A lysine in a short helix of ribosome-binding factor A, a bacterial protein, was the most distinctive feature of this site, meeting the starting nanobody through both a salt bridge and hydrogen bonds.

Target sequence: MSYRLEKFTSTLQQTLAEILTRDSLNPDFKLVSIMRVQLGRDLKKATVAISCPPGKEDHVLQQLNRSQGFIKRQLDRKMILRHMPELEFVKDSALELEQQISRLQKEGDNESTRS

Starting nanobody: QVQLQESGGGLVQAGGSLRLSCAASGTIFSIHWSGWYRQAPGKEREFVATISNQGDTVYADSVKGRFTISRDNAKNTVYLQMNSLKPEDTAVYYCAVNVRLSSYPSDYRNYWGQGTQVTVSS

Computed backbone of the complex, before any changes:
């Protein structure tokens, strides 16, 4: 795992949390935890796994998708970005399940790539 | 690791008031949000109210204007003031707290109280 990629991912995660909790007037965003950020290798897509109070997940995801313009403007102000990544907000459980499935597929396909 | 102590439930006449309390203790770096849920017999647990670490509140439509969530950060305690109670508010009320356990990113956990019974008679 690249030190530069890990540091960038950590900075992006922290900055997104700041935007949602400190810079937004939407009270639902103040309840969001950024659980994980997964970047594509070219840094063009970021999958953002969120947690929020149980039962509010679909509402919060809808609101986040409607607020992409605001979030991207705040990112641009707070970070030096070569390209603004496409943001995809997902429930933390969905990302966790996807990662588990991917892990099982890798174990079945080729173990030599893991060693 | 984190313990929640609920209090304030009971039996009350319709139109009456109750105040629920939930105190969090244990290994806590900070509290991200606190809230209340309720579950009536034969129904699924439903959201009632939350308060963020910055004091922003969100309420279920069925309780807006009658219930007020608040907190005391020094005591790690969240309150639910319930006014103008209706028989439909009869349920077990559960405290829920999202706790940050450390300075590490994403080290958040949900904790639930054991529940306190609220019964509103007509």

Numbering runs sequentially along each chain, not by an antibody scheme. All structures and effects were computed from predicted complexes, and none was measured. Each candidate was built on the best design so far, the parent.

## Candidate 1

The binder took arginine in place of Thr50 in CDR2 and isoleucine in place of Tyr108 in CDR3. The threonine had rested against the target's Leu31 and Pro53, the tyrosine against its Ser33. Introduced into the parent, the pair produced a large loss in predicted binding. No reliable pose emerged. A long, charged arginine may have suited that nonpolar patch poorly, but the swaps could not be judged separately.

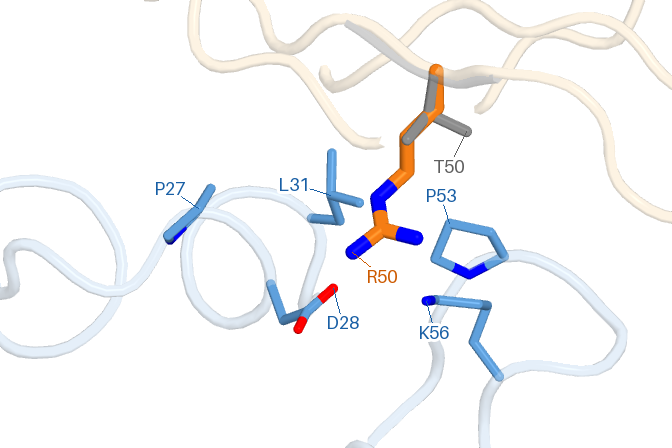
Arginine in place of Thr50, overlaid on the parent's pose near target Leu31 and Pro53, with the old side chain gray, the new one orange and target residues blue. These views use one predicted model apiece and draw its polar contacts as dashes; the discussion ignores those that don't recur across predictions.

## Candidate 2

Tryptophan went in place of Val58, a CDR2 residue lying against the target's Pro27. With this swap, the binder likely ranked below the parent. Its placement was uncertain, perhaps because the indole was too bulky for the space.

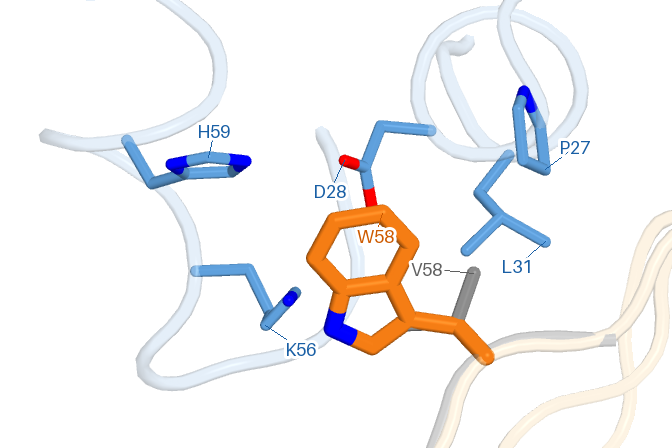
Tryptophan in place of Val58, overlaid on the parent's pose near target Pro27 and Asp28.

## Candidate 3

Asparagine in place of Tyr108 changed the residue covering Ser33 on the target's strand. Under this swap, predicted binding was far worse. The complex could not be modelled with confidence, and I suspect a small amide could not replace the ring's broad surface.

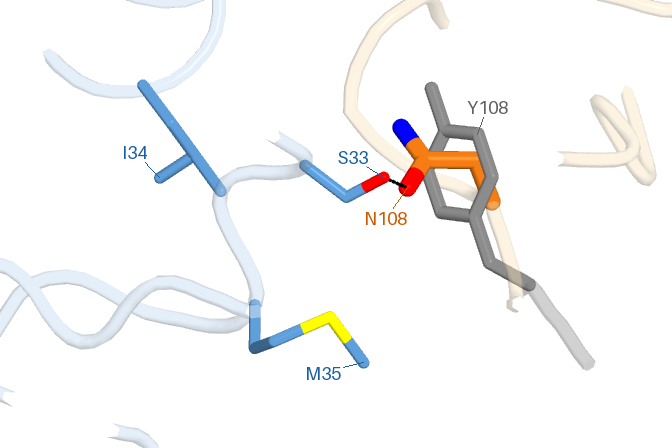
Asparagine in place of Tyr108, with target Ser33, Ile34 and Met35.

## Candidate 4

Threonine in place of Asp56 in CDR2 came with tryptophan in place of Asn98 in CDR3. The aspartate had touched the target's Pro27 and formed the salt bridge with its Lys30, while the asparagine hydrogen-bonded to its Ser33. Against the parent, this variant lost heavily on predicted affinity. It had no dependable pose, and either the missing charge or the added bulk could have been responsible.

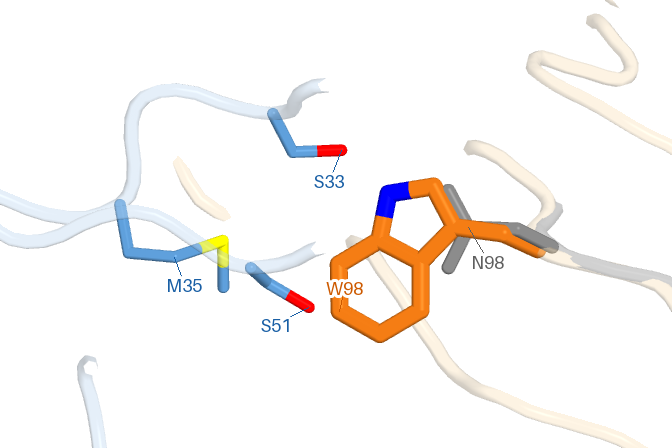
Tryptophan in place of Asn98, overlaid on the parent's pose near target Ser33, Met35 and Ser51.

## Candidate 5

The binder received isoleucine in place of Val58, which touched the target's Pro27, and arginine in place of Tyr104, a CDR3 residue without steady target contact. Introduced together, they produced a gain in predicted binding, and both were carried forward. Ile58 reached the target's Asp28 as well as Pro27, the binder's Tyr108 gained contact with target Met35, and Arg104 made no lasting contact. One extra carbon may have filled space where tryptophan was too much, though neither swap was tested alone.

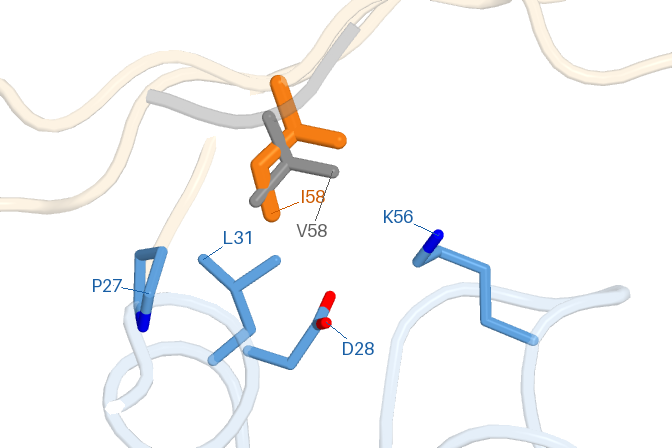
Isoleucine in place of Val58, with target Pro27, Asp28 and Leu31.

## Candidate 6

Aspartate went in place of Gln54 in CDR2, which hydrogen-bonded to the target's Lys30 and the backbone of its Thr21. With aspartate, the binder likely ranked far below the parent. No convincing pose was found. An acid near lysine looks attractive, but aspartate is shorter and cannot donate a hydrogen bond, so it probably could not bridge both partners.

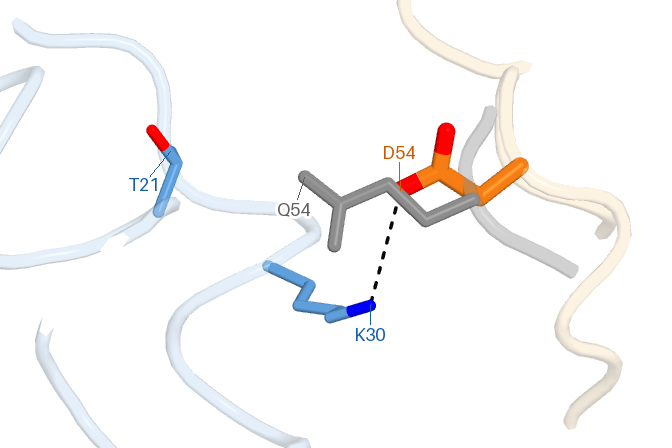
Aspartate in place of Gln54, with target Thr21 and Lys30.

## Candidate 7

Leucine went in place of Ser106 in CDR3. The serine had hydrogen-bonded to the target's Gln13 and the backbone of its Ile34 and Met35, also nestling against that methionine. Under this swap, modelled binding was much worse. The pose became unreliable, plausibly because leucine brought bulk and no hydroxyl to a tight polar spot.

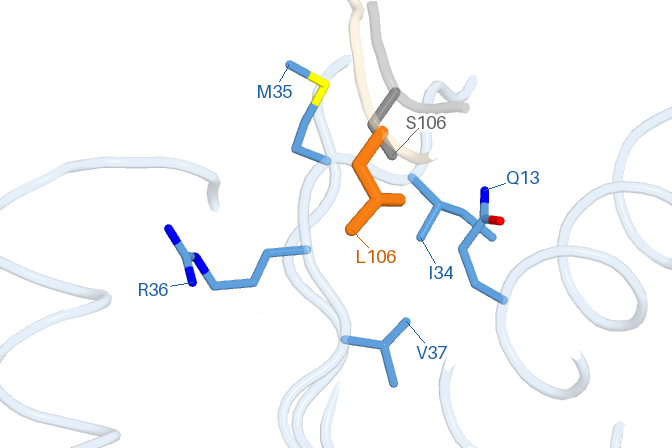
Leucine in place of Ser106, with target Gln13, Ile34 and Met35.

## Candidate 8

Tyrosine went in place of Ser52, a CDR2 residue that only grazed the target's Leu31. Against the parent, the variant lost badly on computed affinity. It could not be placed confidently. A light contact need not mean spare room, and the ring may have crowded the interface.

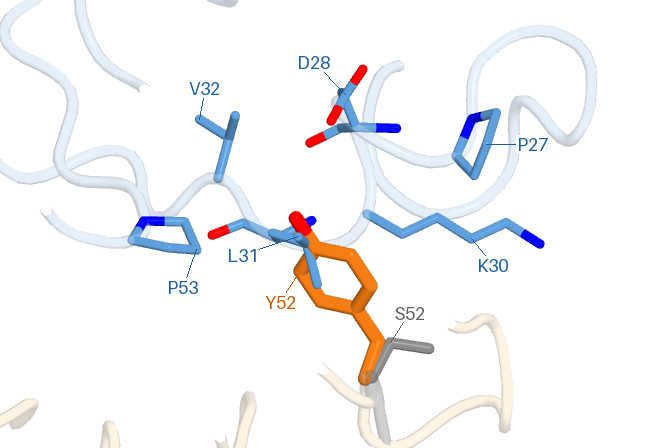
Tyrosine in place of Ser52, overlaid on the parent's pose near target Lys30, Leu31 and Val32.

## Candidate 9

Serine went in place of Asn53, a CDR2 residue with no persistent target contact. Introduced into the parent, it produced a gain in predicted binding and was kept. The serine made no steady contact either, while the binder's His32 lost its hydrogen bond to the target's Lys30 backbone and its packing against target Ser33. The contacts did not explain the gain.

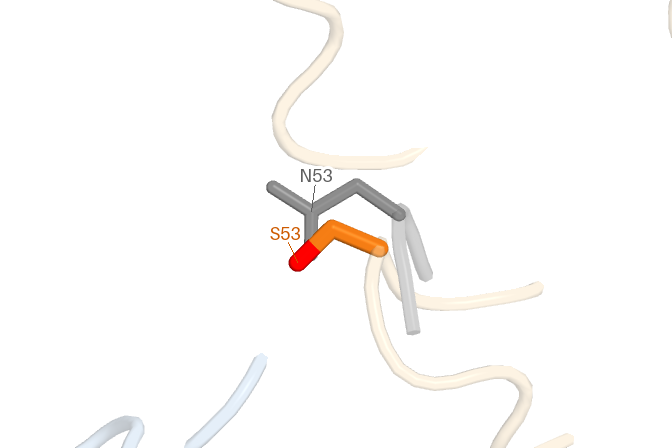
Serine in place of Asn53, with no target residue close enough to be drawn.

## Candidate 10

Aspartate went in place of Pro105 in CDR3, which just brushed the target's Gln13. With this swap, the binder likely ranked far below the parent. No trustworthy pose resulted. Proline restricts the backbone and may have been holding the neighbouring Ser106 in position, although the new charge could also have mattered.

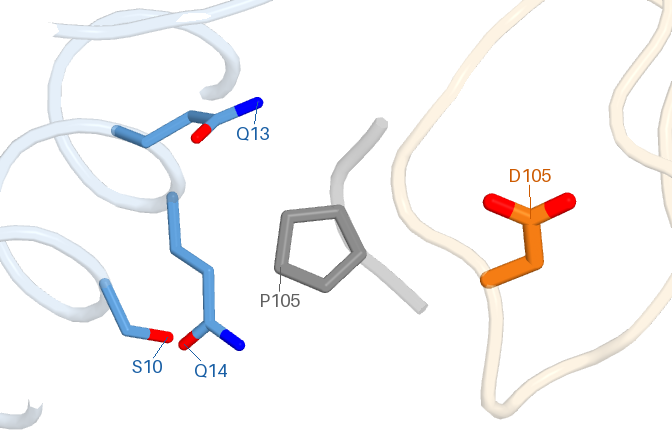
Aspartate in place of Pro105, overlaid on the parent's pose near target Ser10, Gln13 and Gln14.

## Candidate 11

Lysine went in place of Tyr108, which by now lay across the target's Ser33 and Met35. Under this swap, predicted binding was far worse. The pose was again uncertain. Lysine has length, but a flexible, charged chain was probably a poor substitute for a flat ring.

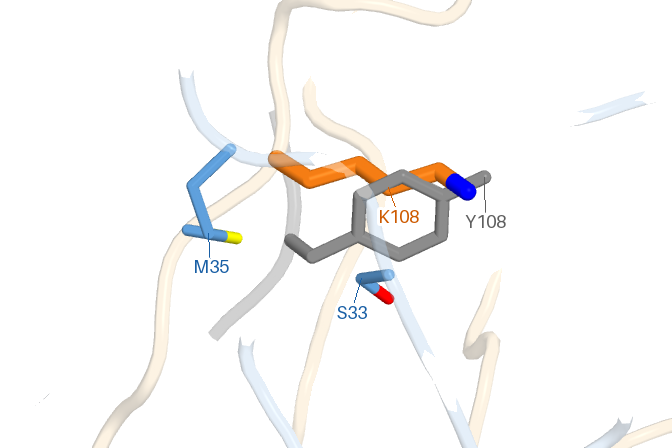
Lysine in place of Tyr108, with target Ser33 and Met35.

## Candidate 12

Leucine in place of Tyr108 put an aliphatic side chain at the same contact with target Ser33 and Met35. Against the parent, it lost by a wide margin on predicted affinity. It gave no credible pose. Taken with asparagine and lysine, this suggested that the tyrosine's shape, and possibly its hydroxyl, mattered beyond hydrophobicity alone.

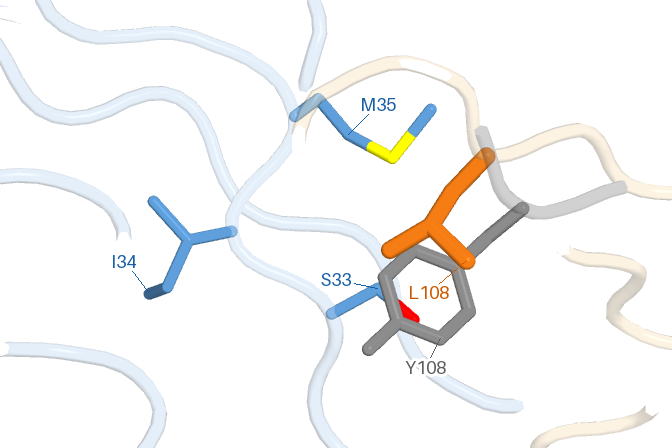
Leucine in place of Tyr108, with target Ser33, Ile34 and Met35.

## Candidate 13

Tryptophan went in place of His32 in CDR1, which leaned on the target's Val32 and hydrogen-bonded to its backbone. Introduced into the parent, it produced a large loss in predicted binding. No well-defined complex emerged, perhaps because the larger ring could not fit where the imidazole had.

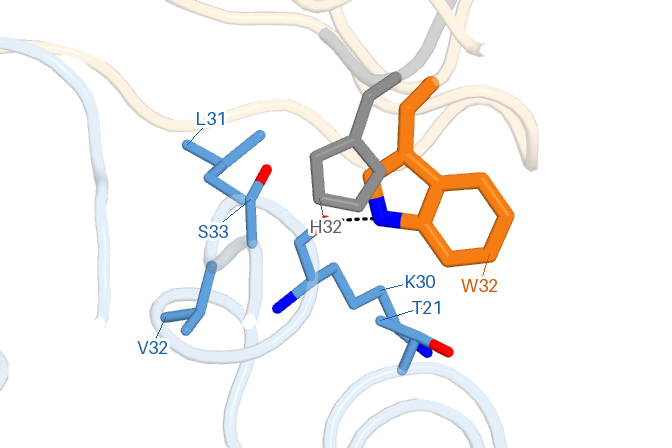
Tryptophan in place of His32, with target Lys30, Leu31, Val32 and Ser33.

## Candidate 14

Leucine went in place of Asn110 in CDR3, which had only skimmed the target's Ser51 and Pro54. With leucine, the binder likely ranked above the parent, and the swap was retained. Leu110 settled against target Pro54, joining the binder's Trp33, Tyr37 and Trp112. A nonpolar side chain presumably covered the proline ring better than an amide had.

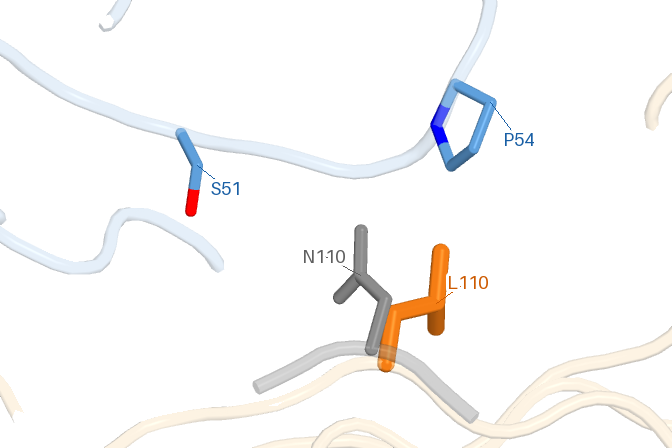
Leucine in place of Asn110, with target Ser51 and Pro54.

## Candidate 15

Isoleucine went in place of Ser106, the hydrogen-bonding partner of the target's Gln13 and its Ile34 and Met35 backbone. Under this swap, predicted binding was much worse. Ile106 still touched target Met35, but the hydrogen bonds were gone. As with leucine, nonpolar bulk apparently could not make up for them.

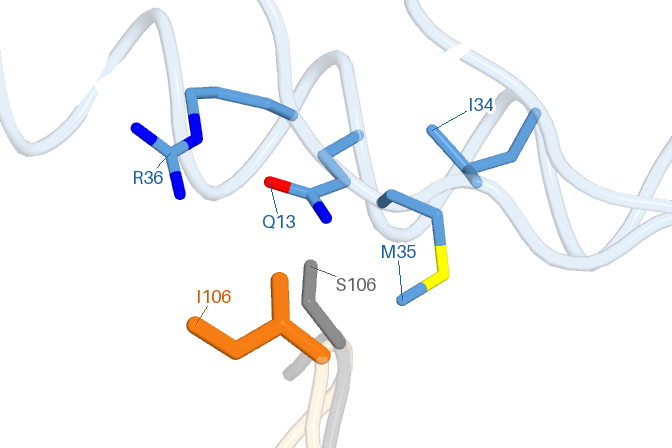
Isoleucine in place of Ser106, with target Gln13, Ile34 and Met35.

## Candidate 16

Glutamine went in place of His32, which packed against and hydrogen-bonded to the target's Val32. Against the parent, this variant lost on predicted affinity. Gln32 kept the backbone hydrogen bond and added one to target Ser33, but its packing shifted from Val32 to that serine. Considering tryptophan too, the compact imidazole's fit may have been worth more than an extra hydrogen bond.

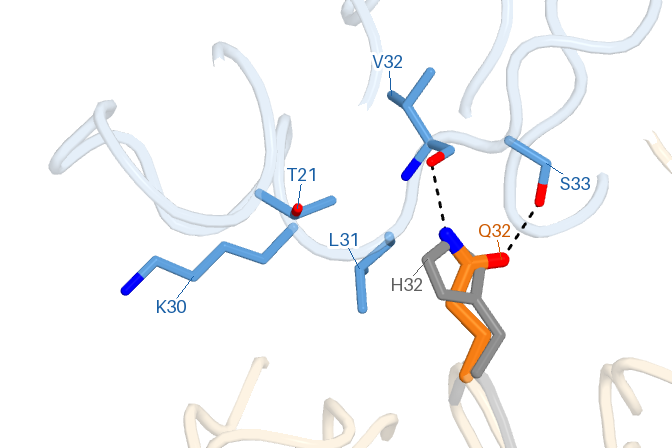
Glutamine in place of His32, with target Leu31, Val32 and Ser33.

## What the target wants

The best design was candidate 14, carrying Ser53, Ile58, Arg104 and Leu110. It had a confidently modelled interface and was predicted to bind far better than the starting nanobody.

Final sequence: QVQLQESGGGLVQAGGSLRLSCAASGTIFSIHWSGWYRQAPGKEREFVATISSQGDTIYADSVKGRFTISRDNAKNTVYLQMNSLKPEDTAVYYCAVNVRLSSRPSDYRLYWGQGTQVTVSS

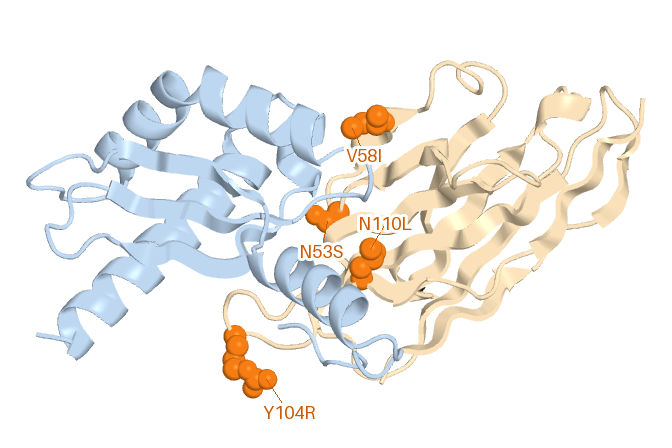
The final complex, with the target pale blue, the binder pale orange and side chains that differ from the start as orange spheres.

The predictions favored nonpolar cover for the target's Leu31, Pro53 and Pro54, supplied between them by the binder's Trp33, Tyr37, Thr50, Leu110 and Trp112. Around target Lys30, they favored the reach and hydrogen bonding of Gln54, with Asp56 providing the salt bridge, although that aspartate was never changed alone. Along the target's stretch from Val32 to Met35, the binder did best with a compact histidine at 32, a small hydrogen-bonding serine at 106 and a tyrosine ring at 108, together with Pro105 in CDR3. A medium aliphatic residue at binder position 58 appeared to suit target Pro27 and Asp28.

The changes to avoid, on these predictions, were large aromatics at binder positions 32, 52 and 58, aspartate at 54 or 105, nonpolar bulk at 106, and loss of the ring at 108.